Side-chain choices for a minibinder against a bacterial histidine kinase

This site on a bacterial histidine kinase poses a problem of mixed chemistry. Leucines and aromatic rings lie among charged side chains, on a surface made of helices, a loop and a strand. A binder has to cover greasy groups while leaving nearby polar ones with either water or a partner.

The target sequence is: MMPRPQTQPTSSSASDRPRRRVGIAPQDAHVLVVEDNLNNFLLITRLLAYLGVKQCEWKASGWQVLEFADAMPQVDLILMDIHIPDEDGYQALARLRAEPRFQDTLIVAVTAEATEDNLQRARRAGFDGFIGKPIDPDRFPDQIRRILRGEEIWELG

The starting design, a minibinder of 64 residues that meets the site with two helices, is: PSEEELERLIREEKAEIERLRFLLFSHAGELSDEEYEATVYAFVRHTKRWDAYVLELRRARRAR

Predicted complex (target, then binder):
């Protein structure tokens, strides 16, 4: 008789809200790097600069990462080493995710213990991505560009 | 240091961090490899100072 609007029942396992911003250009992105090794940070800085990132902050410790991030005007991407002294990167992630302000922030694990088990743990904990160390200079800029575009990067190395 | 002195130190460190960030991310090609590395270390050093002053100011305000 007449067409009707199609409605589809929502499955209990599906979320209709994206967790992160999509289409962030590197020059507009505000990146926080949580890394206690200065040589790793030096490499990350060069690669982010090459990609065109203009706004990058650094913290050596995850203990106060929430308070530090909250003081920044904007945080689009956090690159977090899970294994930093005196902190548990999973606890830092949980604190960040409990805050409405950071629920859409991209939080990507960067870790030397890049095993399949650790990758799956990071996925279950709510990281948005996973990059194994050592940082590969030929891959890392593209990995970050794709993350900022909304692609999932889950790579052991 | 008083709260006023901490506020001043925080502003001074932020200004230096901003200058260093501009060098690292907007003018990297104008630095030798050695200068770039030294600039990264300075950026880290001033960020640590800034973070410590901010934490100290928060502690002073809570103690009132």
């Amino acid at each position: 008789m007449m067409p009707r609007p199609q409605t589809q029942p929502t499955s209990s396992s599906a979320s209709d809200r994206p967790r992160r911003r999509v289409g962030i250009a590197p020059q507009d992105a505000h990146v926080l790097v949580v890394e206690d090794n200065l040589n790793n940070f030096l490499l990350i800085t060069r690669l982010l600069a090459y990609l065109g990132v203009k706004q990058c902050e650094w913290k050596a410790s995850g203990w106060q990462v929430l308070e530090f991030a909250d003081a920044m005007p904007q945080v689009d991407l956090i690159l977090m080493d899970i294994h930093i002294p005196d902190e548990d990167g999973y606890q830092a992630l949980a604190r960040l995710r409990a805050e409405p302000r950071f629920q859409d922030t991209l939080i990507v694990a960067v870790t030397a213990e890049a095993t399949e088990d650790n990758l799956q743990r990071a996925r279950r904990a709510g990281f948005d991505g996973f990059i194994g160390k050592p940082i590969d200079p030929d891959r890392f800029p593209d990995q970050i560009r794709r993350i900022l575009r909304g692609e999932e990067i889950w790579e052991l190395g | 240091p008083s709260e006023e002195e901490l506020e001043r130190l925080i502003r001074e460190e932020k200004a230096e961090i901003e200058r260093l960030r501009f060098l690292l991310f907007s003018h990297a090609g104008e630095l030798s490899d050695e200068e770039y590395e030294a600039t990264v270390y300075a950026f880290v050093r001033h960020t640590k100072r800034w973070d410590a002053y901010v934490l100290e100011l928060r502690r002073a305000r809570r103690a009132r």

None of these binders has been made or tested, so all structures and binding effects are computed predictions. Each variant is built on the current lead and compared with it, beginning with the starting design.

R21A with Y41V has a clear predicted consequence for complex formation: a large loss. In the current lead, R21 on binder helix 1 lies against target Q55, hydrogen bonds to the backbone of C56 and forms a salt bridge with E57. Binder Y41, on helix 2, rests on target L38. The shorter replacements probably cannot reach these partners, but the variant has no reliable pose and the two effects cannot be separated.

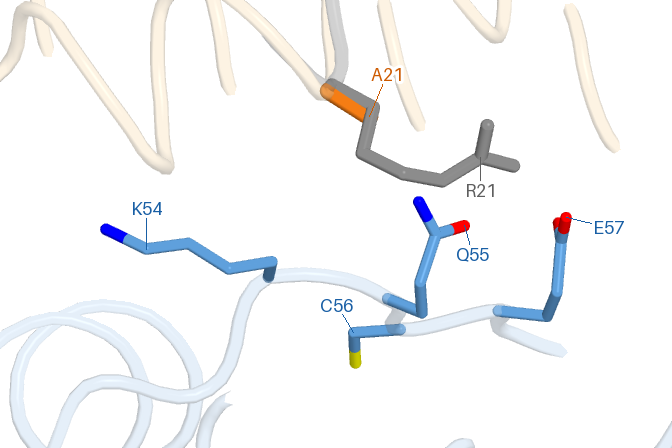
R21A overlaid on the earlier design's pose, with the old side chain gray, the new one orange and target K54, Q55, C56 and E57 blue. Here and below, any dashes link polar atoms that lie close in one sampled model; the text follows the consensus of the predictions, so the two can differ.

Basically, D33L pushes predicted binding far downward. D33, on binder helix 2, holds target R46 through a salt bridge and a backbone hydrogen bond. Leucine is similar in size but offers the arginine no charge, which may be why the binder can no longer be placed with confidence.

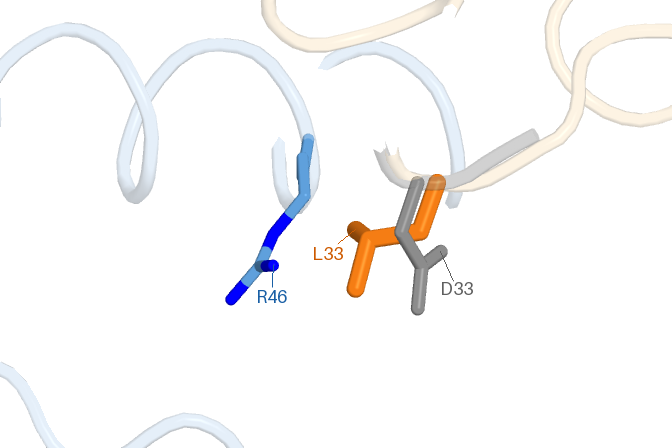
D33L beside target R46.

With V40M, predicted affinity falls sharply. V40 on binder helix 2 sits against target F41 and L42, and the methionine variant finds no convincing pose. Both side chains are hydrophobic, so the likely issue is fit: a long, flexible chain replaces a compact, branched one.

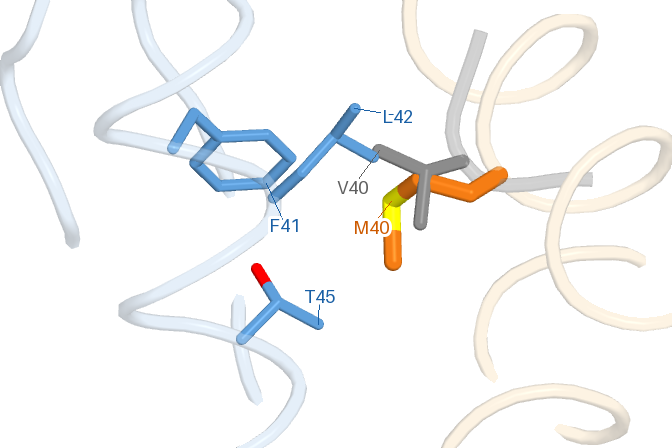
V40M with target F41, L42 and T45.

For L24N and F25S together, the computed result is a large loss of binding. On binder helix 1, L24 touches target T45, while F25 nestles among target T45, A49, V53, K54 and C56 and hydrogen bonds to K54 through its backbone. Small polar residues would presumably leave this patch poorly covered, though there is no trustworthy complex to inspect.

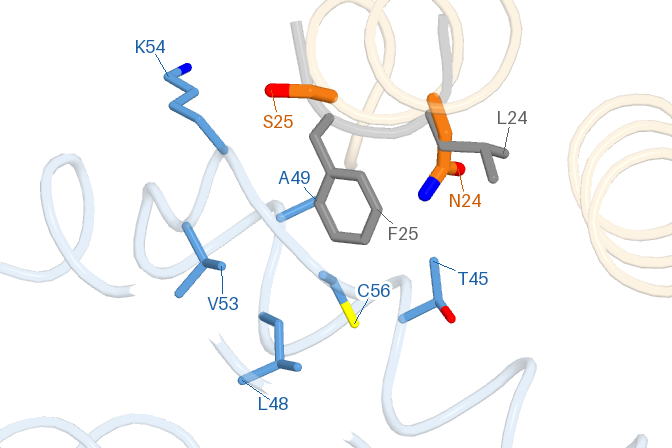
L24N and F25S overlaid on the earlier design's pose, with target T45, L48, A49, V53, K54 and C56.

S26D with F43L drives modelled binding steeply down, leaving the pose uncertain. S26 on binder helix 1 only grazes target K54, whereas F43 on helix 2 leans on target F41. Losing that contact between aromatic rings could be costly, but so could introducing aspartate, a poor helix former.

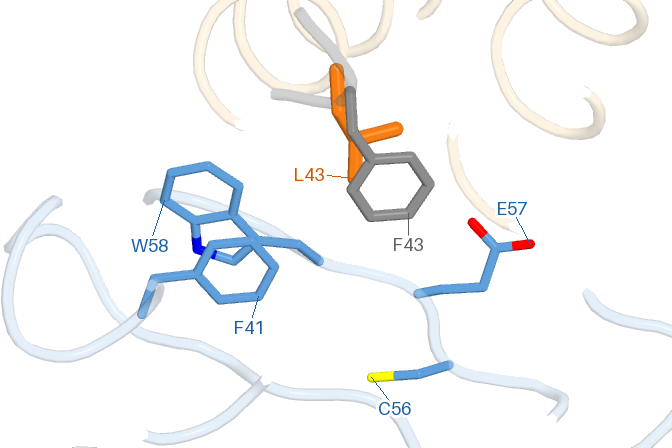
F43L with target F41, C56, E57 and W58.

With Y41F and D51N, both on helix 2, predicted affinity rises. Binder F41 keeps the contact with target L38, so that contact does not need the hydroxyl. Binder residue 51 gives up its salt bridge to target K59 and, as asparagine, touches A60 and hydrogen bonds to W63 and the backbone of S61. An amide can donate hydrogen bonds as well as accept them, which may widen its choice of partners. Elsewhere, binder W50 gains target W63 and binder R21 loses target Q55. Neither mutation can be credited alone, and both pass into the current lead.

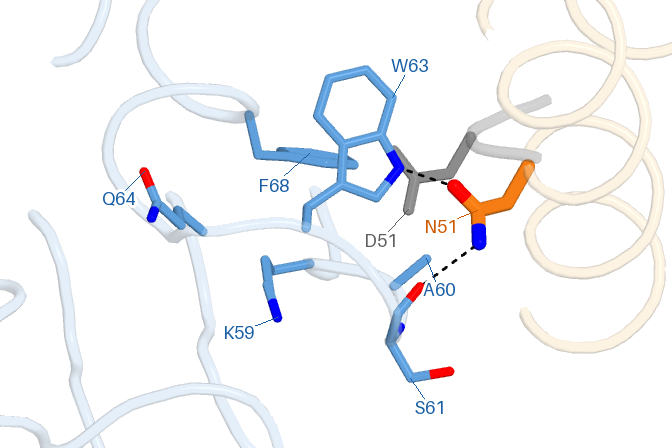
D51N among target K59, A60, S61, W63, Q64 and F68.

Combining F43Y with N51D brings a large predicted loss in complex formation, and no dependable pose. The first mutation adds a hydroxyl to the ring lying on target F41, and the second removes the amide that bonds to target S61 and W63. The starting design tolerates aspartate at 51, which casts some suspicion on the hydroxyl without isolating its effect.

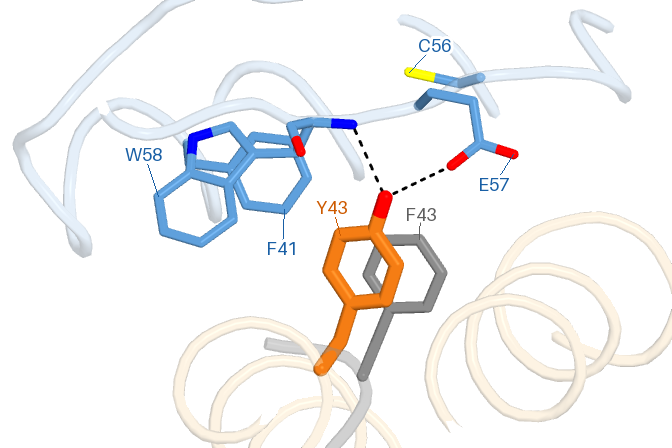
F43Y with target F41, C56, E57 and W58.

F41L with V54M sends predicted binding far lower. These helix 2 residues keep their partners, target L38 for position 41 and target W63 for position 54. Farther away, binder F25 loses its backbone hydrogen bond to target K54, and binder V40 loses target T45. The binder may be sitting differently, but the local contacts do not explain so large a drop.

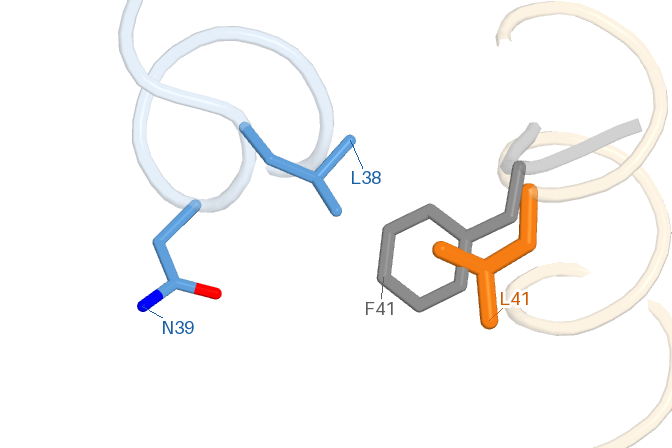
Binder F41L beside target L38 and N39.

With F25M and D33S, expected affinity falls. Binder M25 still covers much of the old patch and reaches target L48 and W58, but the T45 contact and the backbone bond to K54 disappear. Binder S33 merely brushes target R46 where aspartate forms a salt bridge, and binder V40 also leaves T45. The missing ring, the missing charge or both could be responsible.

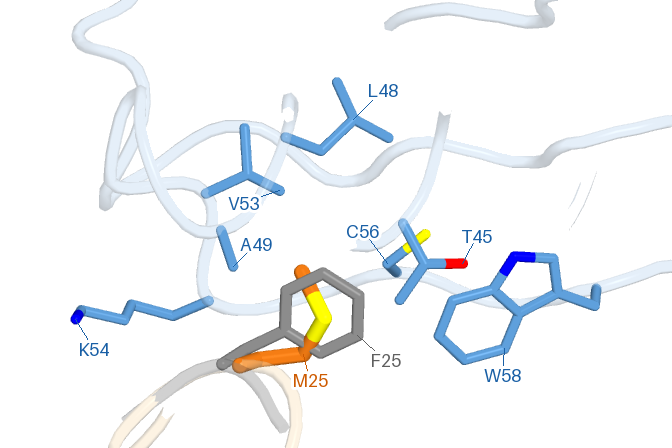
F25M among target T45, L48, A49, V53, K54, C56 and W58.

The predicted consequence of E37Y is a large loss of binding. E37 on binder helix 2 lies against target L42, and the tyrosine variant cannot be placed reliably. Glutamate may suit this spot by offering its methylenes to the leucine while keeping a negative charge in the neighborhood of target R46, although no salt bridge is modelled.

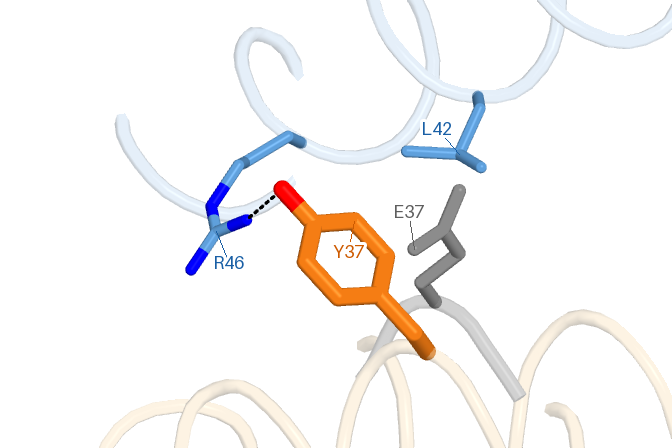
E37Y with target L42 and R46.

Y36F pushes predicted binding upward and joins the current lead. This helix 2 ring contacts target L42, T45 and R46 both before and after. Only the hydroxyl is removed, so a plausible reading is that it costs more to strip of water than it returns in bonding. Distant contacts shift too: binder R21 and T47 regain target Q55 and F68 respectively, binder W50 leaves target W63, and binder N51 leaves target A60 and S61.

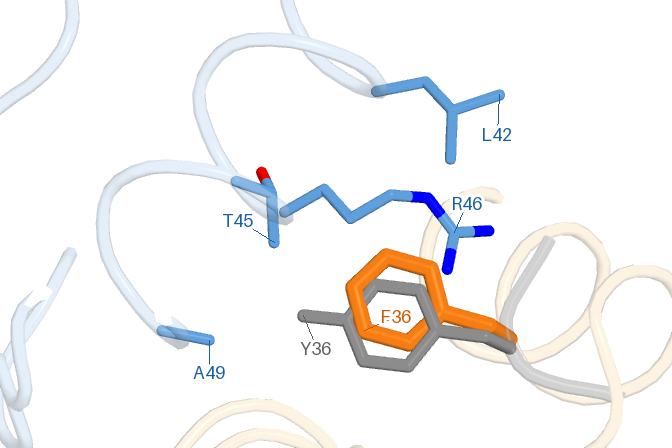
Y36F with target L42, T45, R46 and A49.

With K48Y, computed affinity drops. Either residue at this helix 2 position rests on target W58, so the contacts alone give no explanation. Lysine can lay its chain and positive charge against an indole ring, and tyrosine may be a poorer substitute for that arrangement.

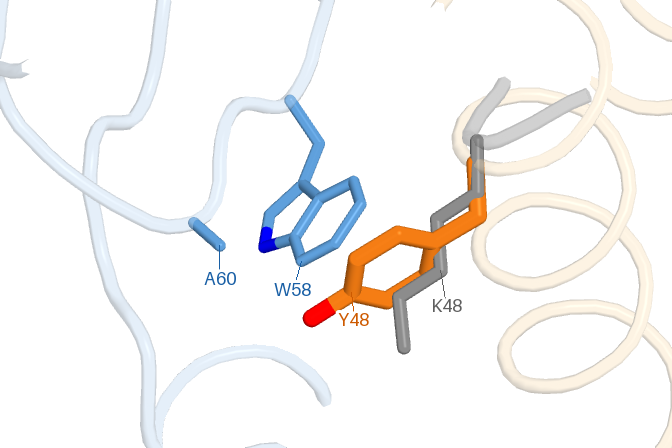
K48Y beside target W58 and A60.

For E37L with K48D, the prediction is a large loss in complex formation, with no settled pose. Leucine removes the binder's charge beside target L42, and aspartate puts a short, negative side chain where lysine lies along target W58. Both are plausible liabilities, and their shares are unknown.

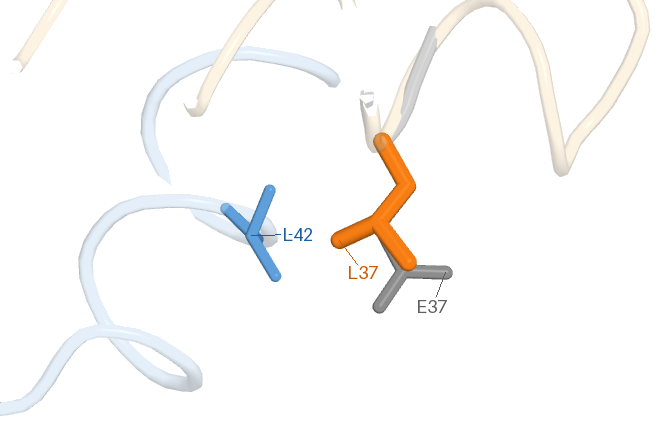
E37L beside target L42.

E4A with T47N moves predicted binding strongly upward, and both are carried into the current lead. Position 4 on binder helix 1 has no lasting target contact in either form, though alanine generally favors a helix. On helix 2, T47 touches target W58 and F68, while N47 keeps only W58. Further along that helix, binder W50 gains target A71, V54 gains target F68 and L55 gains target E67, while binder R21 on helix 1 loses target Q55. The end of helix 2 may be settling closer to the target, but the gain belongs to the pair.

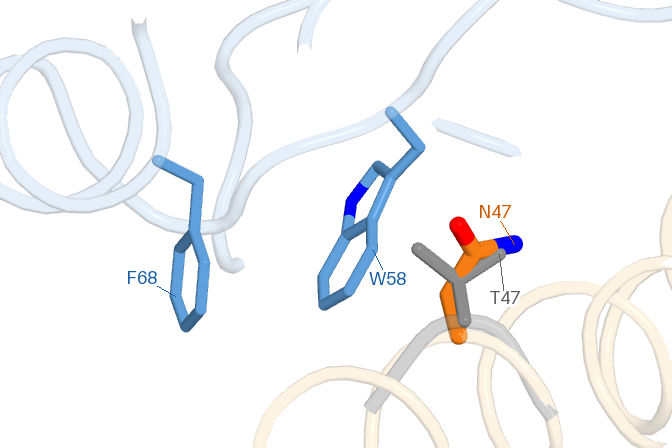
T47N with target W58 and F68.

With V40A and N51Q, predicted affinity falls a long way. Binder V40 contacts target F41, L42 and T45, whereas alanine hardly reaches the first two. Binder Q51 stays on target F68 but hydrogen bonds to Q64, where N51 in the current lead bonds to K59. Binder F41 also picks up target L42. A gap at position 40 is a reasonable explanation, although the redirected amide may contribute.

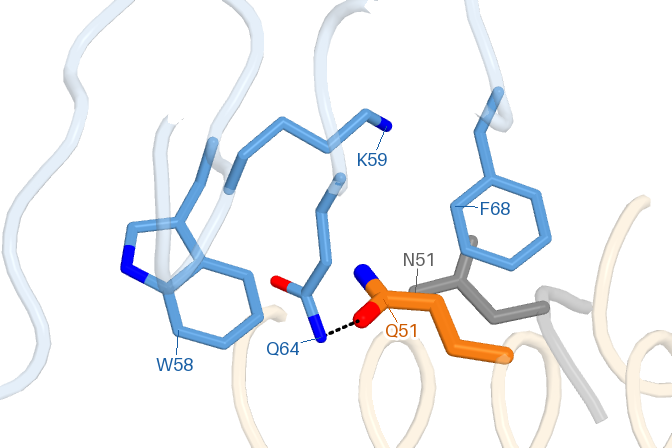
N51Q with target W58, K59, Q64 and F68.

F43W with V44M makes essentially no difference to predicted complex formation, so the current lead stays. On helix 2, W43 keeps target F41 and extends to C56 and E57, while M44 retains valine's contacts with target L38, F41 and W58. Binder R21 trades its bonds to target C56 and E57 for a hydrogen bond to the K54 backbone. The added packing and the lost polar interactions may roughly cancel.

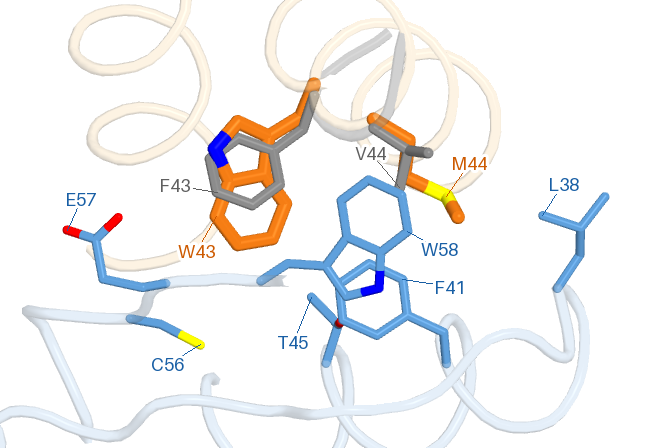
F43W and V44M with target L38, F41, T45, C56, E57 and W58.

F41R with L55I pushes expected binding sharply downward. Binder R41 still touches target L38, but brings a charge to a hydrophobic partner. Binder L55 lies on target E67 and F68, whereas the beta-branched isoleucine only skims Q64. Binder W50 also loses target A71, and N51 and V54 both lose target F68, suggesting that one or both mutations loosen the end of helix 2.

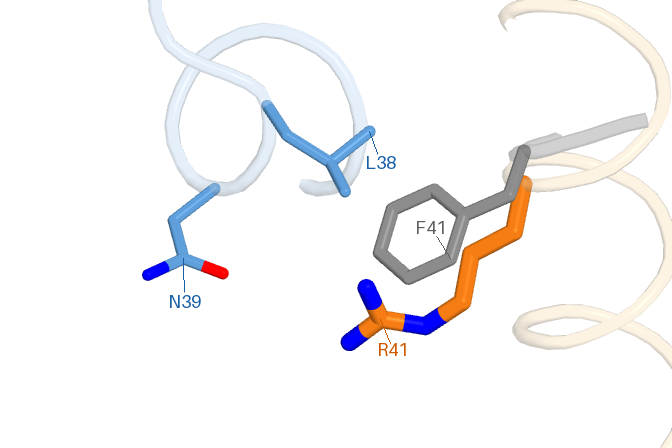
Binder F41R beside target L38 and N39.

The best design overall carries E4A, Y36F, Y41F, T47N and D51N. It is predicted to bind far better than the start, and its interface is modelled with confidence.

Its sequence is: PSEAELERLIREEKAEIERLRFLLFSHAGELSDEEFEATVFAFVRHNKRWNAYVLELRRARRAR

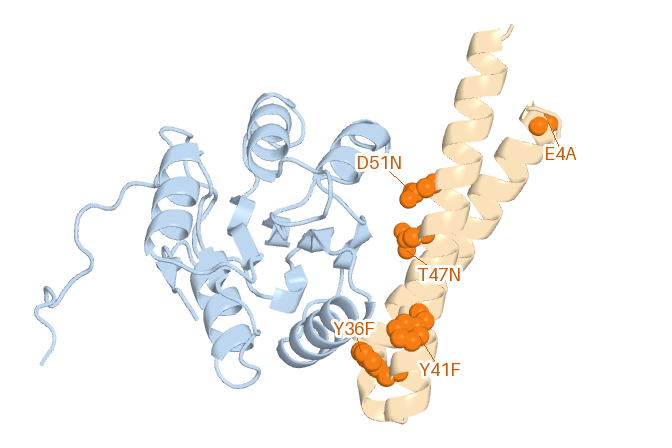
The whole final complex, with the target pale blue, the binder pale orange and side chains that differ from the start as orange spheres.

The predictions favor a closely fitted hydrophobic center: binder F25 in the patch around target A49 and V53, F36 against target L42, T45 and R46, and a compact valine at 40 over target F41 and L42. Binder phenylalanines at 41 and 43, with V44, cover target L38, F41 and W58. Positions 43 and 44 accept tryptophan and methionine together, without benefit.

Around that center, the models favor binder R21 paired with target E57, D33 with target R46, E37 beside target L42 and K48 along target W58. Asparagines at 47 and 51 belong to the favored design, though each arrives with another mutation. Binder W50, V54 and L55 cover the target helix around F68, and binder R58 adds a salt bridge to target D70.

The predictions argue against methionine at 40, leucine at 33 and tyrosine at 36, 37 or 48. Less directly, because the evidence comes from paired mutations, they discourage shrinking residues 21 or 40 and giving up the aromatic rings at 25, 41 or 43. This target appears to prefer nonpolar side chains of matching shape in the middle of the interface, with the binder's charged residues kept around them.